Reading substitutions in a nanobody against a lipoyl domain protein

The target is a lipoyl domain-containing protein from Flammeovirga, and the sequence shown may be just one domain of it. The binding site spans short strands and neighbouring loops, where hydrophobic side chains lie among charged ones.

Target sequence: MIGKLLKSIFGTGDDTKIEERPKRTNYHRNEPPSTIIMPRISDDITSCKIVEWKIKVGDKIDVGSIVAEVDTNKATFEIESYEFGTVLHITNKKEIDIDEMMCIIGNPDDDISPLLND

Starting nanobody: QVQLQESGGGLVQAGGSLRLSCAASGRTFRIAAMGWFRQAPGKEREFVAAVRWSTGSTYYADSVKGRFTISRDNAKNTVFLQMNSLKPEDTAVYYCAGAEVVLRLSSQEIYLYWGKGTQVTVSS

Modelled complex:
């Protein structure tokens, strides 16, 4: 059960205080399906390009799981999930506007039609 | 979208302690990191401490390491700054700040949400 993410712990400002949380054993949600949206970075960034998806439909994920690596003209960074559950849908867009849906998290049999446009 | 409110500032003698609190409200699911900055009269605003929300990892300015501790409430939406062994040079307005990304946590440009600040005055 011992594991540790050691990425970016070398160099100034990095530390070893990053601790692996216990893995979730029950991914069943008591809430409707939810979306992960593209976060705001700064006032002048309006969209981000997907460099790499770190999830696939069917994956079980937890809060803090990395869903994608994204790029702007100024930086690259990793997008974290704020939901736990099962990945039900991932957008096929390569460039995603700020606040736009990236993926949908829920229970395997959830109806996600209301979260998809029209 | 997110509102931040600081509390806990005041007047304290050198060597003393204070604990600052910052409560977040609104669409708090957007917060990936929270931090504290401070601004002394005539100085630029400077980084004090930050916490990454998902992991609880903490980061400190060199000037406060070993004296200040940032923490968060287990129920989330609140962060604290415990300030021990206070010095007159710690006198400043302290600001709580929130970011939607984890990038360079010491850089104020990633923080989109700011409280109004709370005054900390350390007398000698």
């Amino acid at each position: 059960m011992i594991g540790k993410l050691l990425k970016s712990i070398f160099g100034t400002g990095d530390d070893t205080k990053i601790e692996e949380r216990p893995k979730r054993t029950n991914y069943h949600r008591n809430e409707p399906p939810s979306t992960i949206i593209m976060p705001r970075i700064s006032d002048d960034i309006t969209s981000c390009k997907i460099v790499e998806w770190k999830i696939k439909v069917g994956d079980k994920i937890d809060v803090g799981s990395i869903v994608a690596e994204v790029d702007t003209n100024k930086a690259t960074f990793e997008i974290e999930s704020y939901e736990f559950g099962t990945v039900l849908h991932i957008t096929n867009k390569k460039e995603i506007d700020i606040d736009e849906m990236m993926c949908i998290i829920g229970n395997p049999d959830d109806d996600i039609s209301p979260l998809l446009n029209d | 979208q997110v509102q931040l409110q600081e509390s806990g500032g005041g007047l304290v003698q050198a060597g003393g302690s204070l604990r600052l609190s910052c409560a977040a409200s609104g669409r708090t699911f957007r917060i990936a990191a929270m931090g504290w900055f401070r601004q002394a009269p005539g100085k630029e605003r400077e980084f004090v401490a930050a916490v990454r929300w998902s992991t609880g990892s903490t980061y400190y300015a060199d000037s406060v390491k070993g004296r200040f501790t940032i923490s968060r409430d287990n129920a989330k939406n609140t962060v604290f700054l415990q300030m021990n062994s206070l010095k007159p040079e710690d006198t400043a307005v302290y600001y709580c700040a929130g970011a939607e990304v984890v990038l360079r946590l010491s850089s104020q440009e990633i923080y989109l949400y700011w409280g109004k600040g709370t005054q900390v005055t350390v007398s000698s």

Residues are numbered sequentially along each chain, not by an antibody scheme. All structures, and all verdicts on whether binding improves, worsens or holds, are computed rather than measured.

At the start, the nanobody's CDR1 rests Phe29 against the target's Ile37 and Tyr82, while Arg30 forms a salt bridge with target Asp99 but lies near the like-charged target Arg40. In CDR2, Arg52 and Ser54 engage the target's Glu80. CDR3 covers the target's Pro39, Arg40, Ile41 and Phe77. Each round alters the parent sequence, meaning the best nanobody so far.

Round 1. What does Leu112→Lys in CDR3 do?

Result: Predicted affinity falls sharply. Leucine lies against the target's Arg40 and Ile41, whereas the lysine variant has no reliably modelled position on the target. A likely reason is that it replaces a hydrophobic contact with a positive charge beside an arginine.

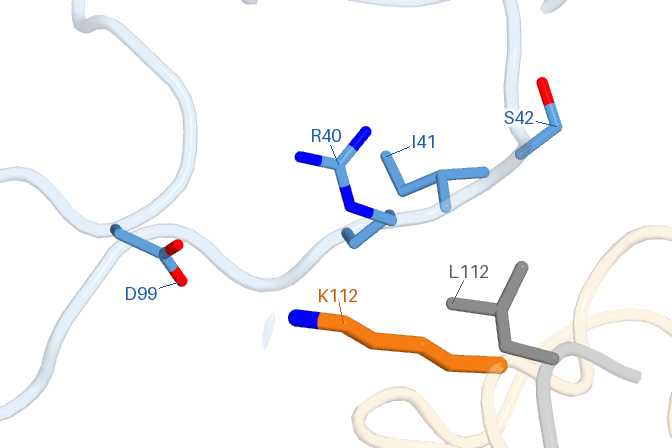
Leu112→Lys is shown near target Arg40 and Ile41, with the old side chain gray, the new one orange and target residues blue. In every panel, a dashed line is a polar contact in that particular model; the text counts only contacts that most of the models share.

Round 2. How does Tyr59→Leu in CDR2 fare?

Result: Predicted affinity is essentially unchanged, and the parent sequence stays. Tyrosine only grazes the target's Gly13 and Ile18, while leucine settles against target Asp15. A hydrocarbon side chain probably gains little from a charged neighbour.

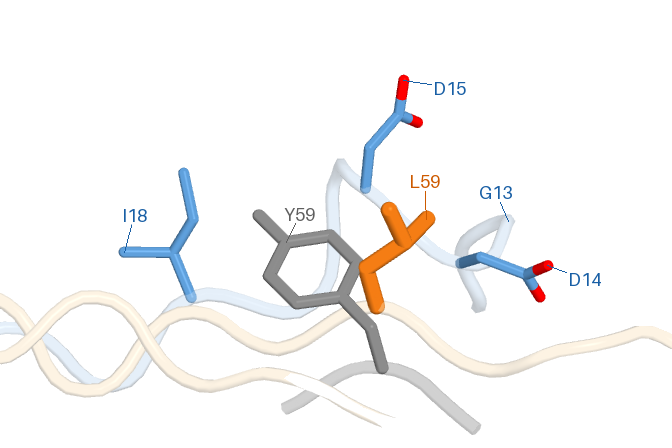
Tyr59→Leu is shown with target Gly13, Asp15 and Ile18.

Round 3. What follows from Arg52→Tyr in CDR2 with Val101→Tyr and Leu112→Glu in CDR3?

Result: The variant is far less likely to bind, by the model. No dependable complex emerges. The substitutions remove the charge that pairs with target Glu80, enlarge the valine lying among target Pro39, Ile41 and Phe77, and put an acid where leucine meets target Arg40 and Ile41. Any of these could be responsible.

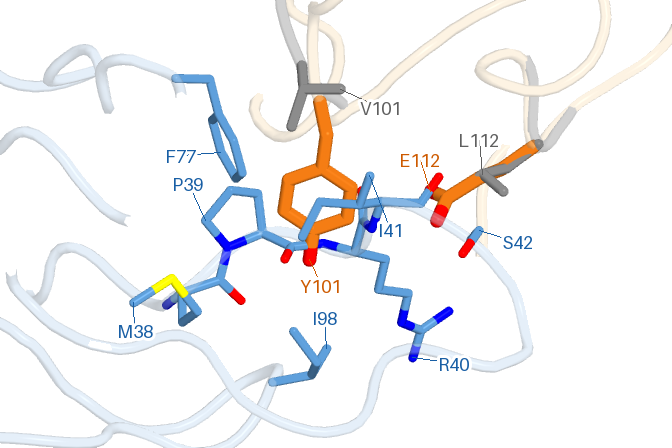
Val101→Tyr and Leu112→Glu are laid onto the parent's pose near target Pro39, Arg40, Ile41 and Phe77.

Round 4. How does Leu112→Thr compare with the parent sequence?

Result: Predicted affinity is lower. Threonine still meets the target's Arg40 but no longer packs against its Ile41. Being shorter and more polar, it probably buries less hydrophobic surface than leucine, though it costs less than lysine does.

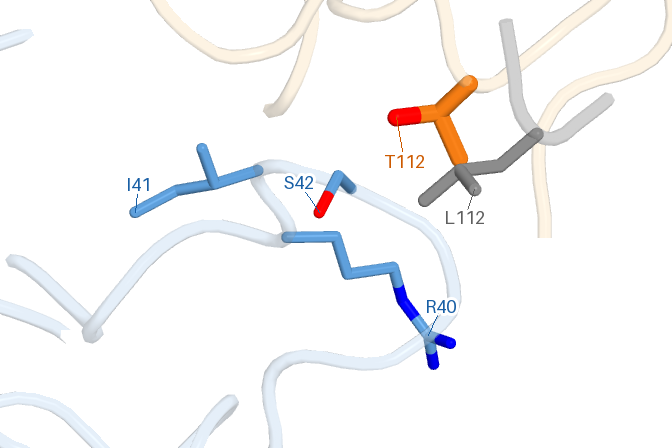
Leu112→Thr is shown with target Arg40, Ile41 and Ser42.

Round 5. What happens with Glu100→Arg, Ile110→Val and Tyr113→Asp, all in CDR3?

Result: This design scores far below the parent sequence. Its placement on the target becomes uncertain. In the parent, Glu100 lies along target Arg40 and hydrogen-bonds to its backbone, while Ile110 and Tyr113 merely brush target Ile41 and Arg40, respectively. Setting arginine against arginine is the natural suspect, but that change is not tested alone.

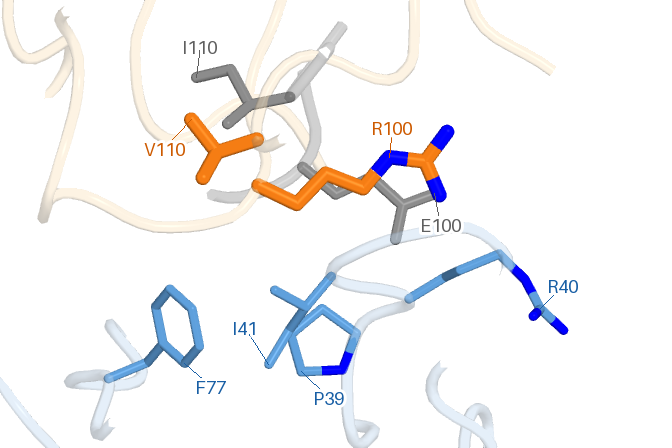
Glu100→Arg and Ile110→Val are shown near target Pro39, Arg40 and Ile41.

Round 6. What is the effect of Tyr59→Arg?

Result: Predicted affinity holds about level, so tyrosine stays. Arginine trades faint contacts with the target's Gly13 and Ile18 for equally faint ones with its Asp14 and Thr16, forming no salt bridge. Elsewhere, the nanobody's Val101 loses its packing on target Ile41. With aromatic, aliphatic and charged residues all tolerated, position 59 appears peripheral.

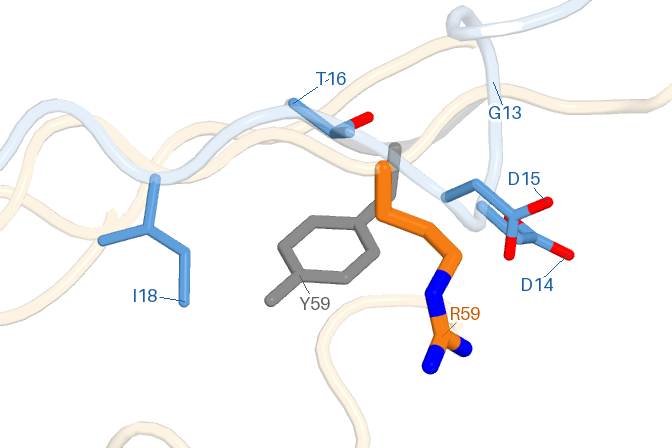
Tyr59→Arg is shown beside target Gly13, Asp14, Thr16 and Ile18.

Round 7. Where do Ser54→Tyr, Tyr59→Trp and Val101→Ala leave the design?

Result: It is expected to be a much weaker binder. The model cannot place it with confidence. Ser54 in the parent hydrogen-bonds to target Glu80 and, through backbone, to target Arg21, and a bulky ring may not fit there. Alanine also offers less to the hydrophobic patch that Val101 covers. Both seem likelier causes than the tolerant position 59, although tryptophan is untested by itself.

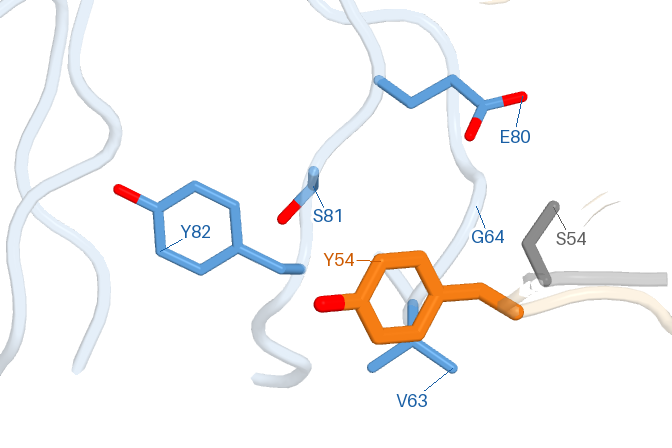
Ser54→Tyr is shown near target Val63, Glu80 and Tyr82.

Round 8. What comes of Phe29→Val in CDR1 with Val101→Tyr and Tyr113→Trp in CDR3?

Result: Predicted affinity drops steeply. No trustworthy binding arrangement is found. Valine shrinks the side chain resting on the target's Ile37 and Tyr82, tyrosine may crowd the patch at its Pro39 and Phe77, and tryptophan enlarges a residue that only skims its Arg40. Val101 has now changed in several unsuccessful variants, but always in company.

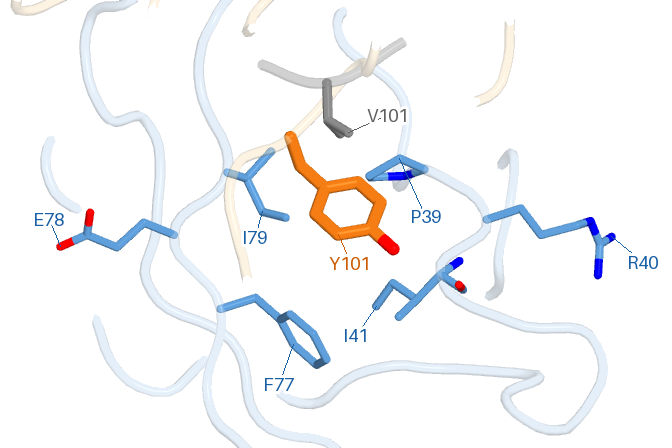
Val101→Tyr is shown with target Pro39, Ile41 and Phe77.

Round 9. What does Leu103→Ser in CDR3 do?

Result: Predicted affinity rises, and this becomes the parent sequence. Leucine makes only glancing contact with the target's Ala75, Thr76 and Phe77. Serine packs against that Phe77 and hydrogen-bonds to the backbone of target Glu78. The nanobody also shifts, so that its Arg52 bonds to the backbone of target Gly64 and its Val102 meets target Glu80. A small polar residue apparently lets the loop sit closer to the strand.

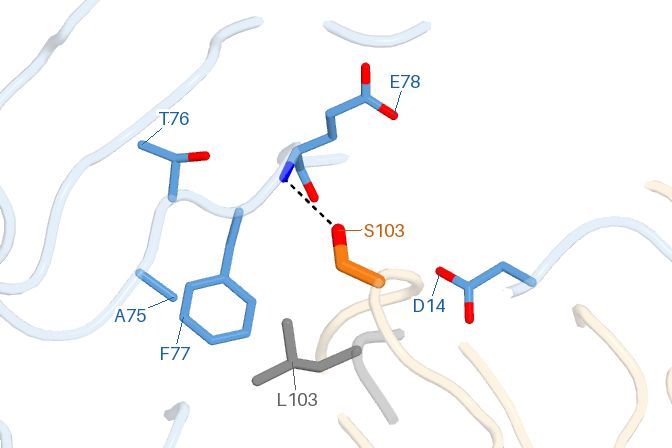
Leu103→Ser is shown along target Ala75, Thr76, Phe77 and Glu78.

Round 10. How does the design respond to Ser54→Asp and Thr58→Ile in CDR2 with Glu100→His in CDR3?

Result: Predicted affinity is much lower. The complex is no longer modelled reliably. Ser54 in the parent touches target Val63 and bonds to target Glu80, which aspartate could repel. Thr58 has a backbone hydrogen bond with target Thr16, and histidine removes the acid beside target Arg40. Their separate effects are unknown.

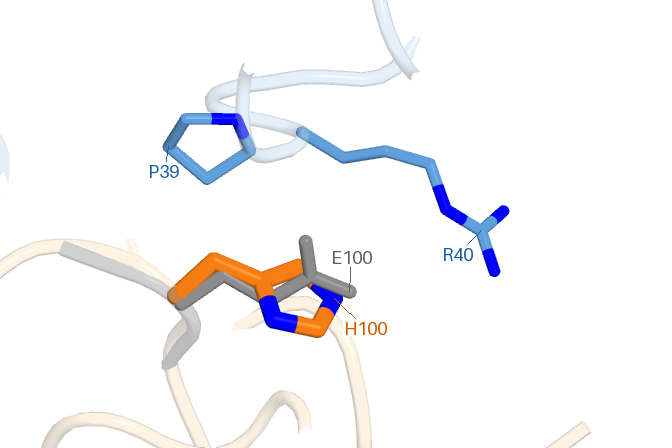
Glu100→His is laid onto the parent's pose beside target Pro39 and Arg40.

Round 11. What about Glu100→His, Ser103→Leu and Arg104→Glu together in CDR3?

Result: By the model, binding is far less likely. No clear docking position remains. The variant again loses the glutamate at target Arg40, gives up the serine that bonds to target Glu78, and reverses the charge of a residue grazing target Phe77. The starting design binds in the model with Leu103, so that reversion probably is not the whole explanation.

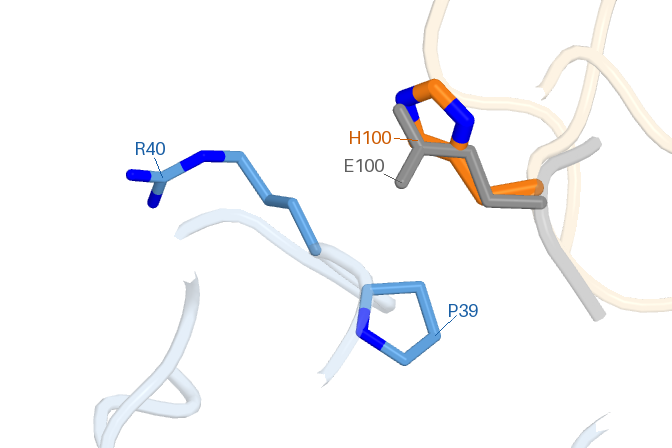
Glu100→His is shown with target Pro39 and Arg40.

Round 12. How do Ala32→Gly in CDR1, Thr55→His in CDR2 and Glu100→Ile in CDR3 fare?

Result: The combination scores far below the parent sequence. Its bound structure is uncertain. In the parent, Ala32 just reaches target Glu80, and Thr55 skims target Glu19 and Arg21. Isoleucine, meanwhile, cannot reproduce the polar chemistry of Glu100 at target Arg40. Every variant lacking that glutamate has done badly, which suggests its importance without isolating it.

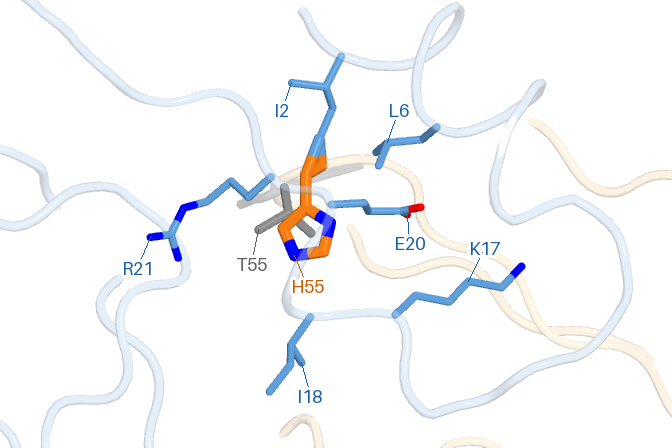
Thr55→His is shown near target Ile18, Glu20 and Arg21.

Round 13. What is the effect of Arg104→Tyr in CDR3?

Result: The variant is expected to be a stronger binder and becomes the parent sequence. Arginine hardly reaches the target's Phe77. With the nanobody repositioned, tyrosine packs against target Phe10, Ala75 and Phe77 and hydrogen-bonds to the backbone of target Thr76. An aromatic ring with a polar tip plausibly suits hydrophobic surface bordered by exposed backbone.

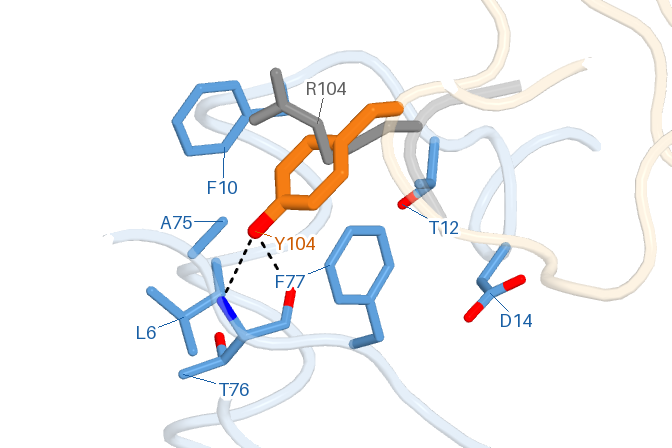
Arg104→Tyr is shown among target Phe10, Ala75, Thr76 and Phe77.

Round 14. What follows from Glu109→Asp in CDR3?

Result: Predicted affinity barely moves, and the substitution is not kept. Both acids lightly touch the target's Ile41 and Ser42, with aspartate also brushing its Met1 and Leu5. The nanobody's Tyr104 exchanges target Phe10 for target Ile9, perhaps an even trade of hydrophobic partners.

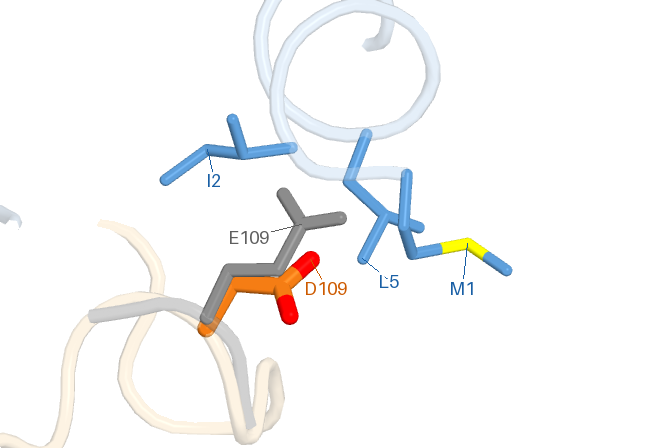
Glu109→Asp is shown near target Met1, Ile2 and Leu5.

Round 15. What does Ser57→Glu in CDR2 do?

Result: The design scores about level with the parent sequence, which is retained. The longer glutamate packs on target Ile18, which serine only grazes. However, the nanobody shifts and its Tyr104 loses target Phe10, so gain and loss may cancel.

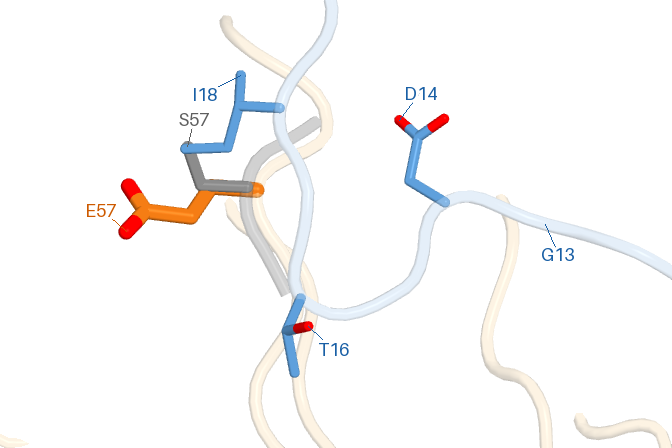
Ser57→Glu is shown with target Asp14, Thr16 and Ile18.

Round 16. What happens when Ser57→Glu comes with Val102→Ile and Ser106→Arg in CDR3?

Result: Predicted affinity is higher, and all three substitutions are kept. Glu57 now rests against target Thr16 instead of Ile18. Ile102 packs on target Glu80 as valine does, with a little more hydrocarbon, and neither residue at 106 holds a steady target contact. Ser57→Glu alone is neutral, so the other changes or their combination presumably matter, but these contacts do not explain the gain.

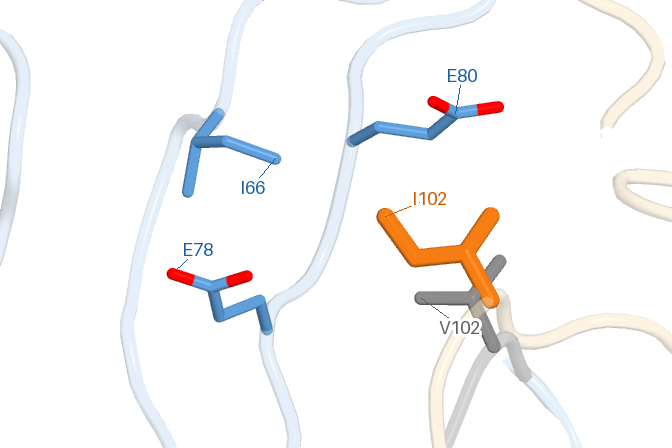
Val102→Ile is shown with target Ile66, Glu78 and Glu80.

This design is the best overall, carrying Ser57→Glu, Val102→Ile, Leu103→Ser, Arg104→Tyr and Ser106→Arg. Its interface is confidently modelled, and its predicted affinity is far higher than at the start.

Final nanobody: QVQLQESGGGLVQAGGSLRLSCAASGRTFRIAAMGWFRQAPGKEREFVAAVRWSTGETYYADSVKGRFTISRDNAKNTVFLQMNSLKPEDTAVYYCAGAEVISYLRSQEIYLYWGKGTQVTVSS

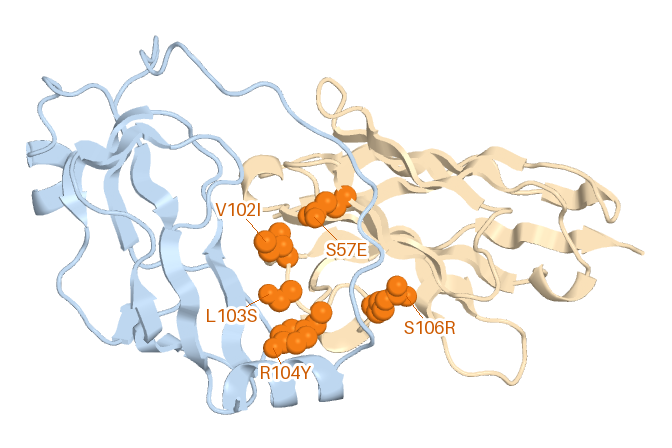
The final complex is shown with the target pale blue, the nanobody pale orange and side chains that differ from the start as orange spheres.

The predictions favor a CDR3 that follows the target strand from Ala75 to Glu80. The clearest preferences are for small, polar Ser103, bonding to the backbone of target Glu78, and aromatic Tyr104, bonding to that of target Thr76. In the final model this tyrosine covers target Ala75 and Phe77 and reaches the helix at Leu6, Lys7 and Phe10. Position 112 favors hydrophobic leucine against target Arg40, over threonine and especially lysine.

Evidence from combined changes also favors keeping acidic Glu100 at target Arg40, compact Val101 on target Pro39 and Phe77, basic Arg52 and small Ser54 at target Glu80, and aromatic Phe29 on target Tyr82. The salt bridge from Arg30 to target Asp99 persists but is untested, while nanobody positions 59 and 109 tolerate the single substitutions tried. The models argue against adding positive charge beside target Arg40 and, more tentatively, against an acid facing target Glu80 or a large change of size at nanobody position 101.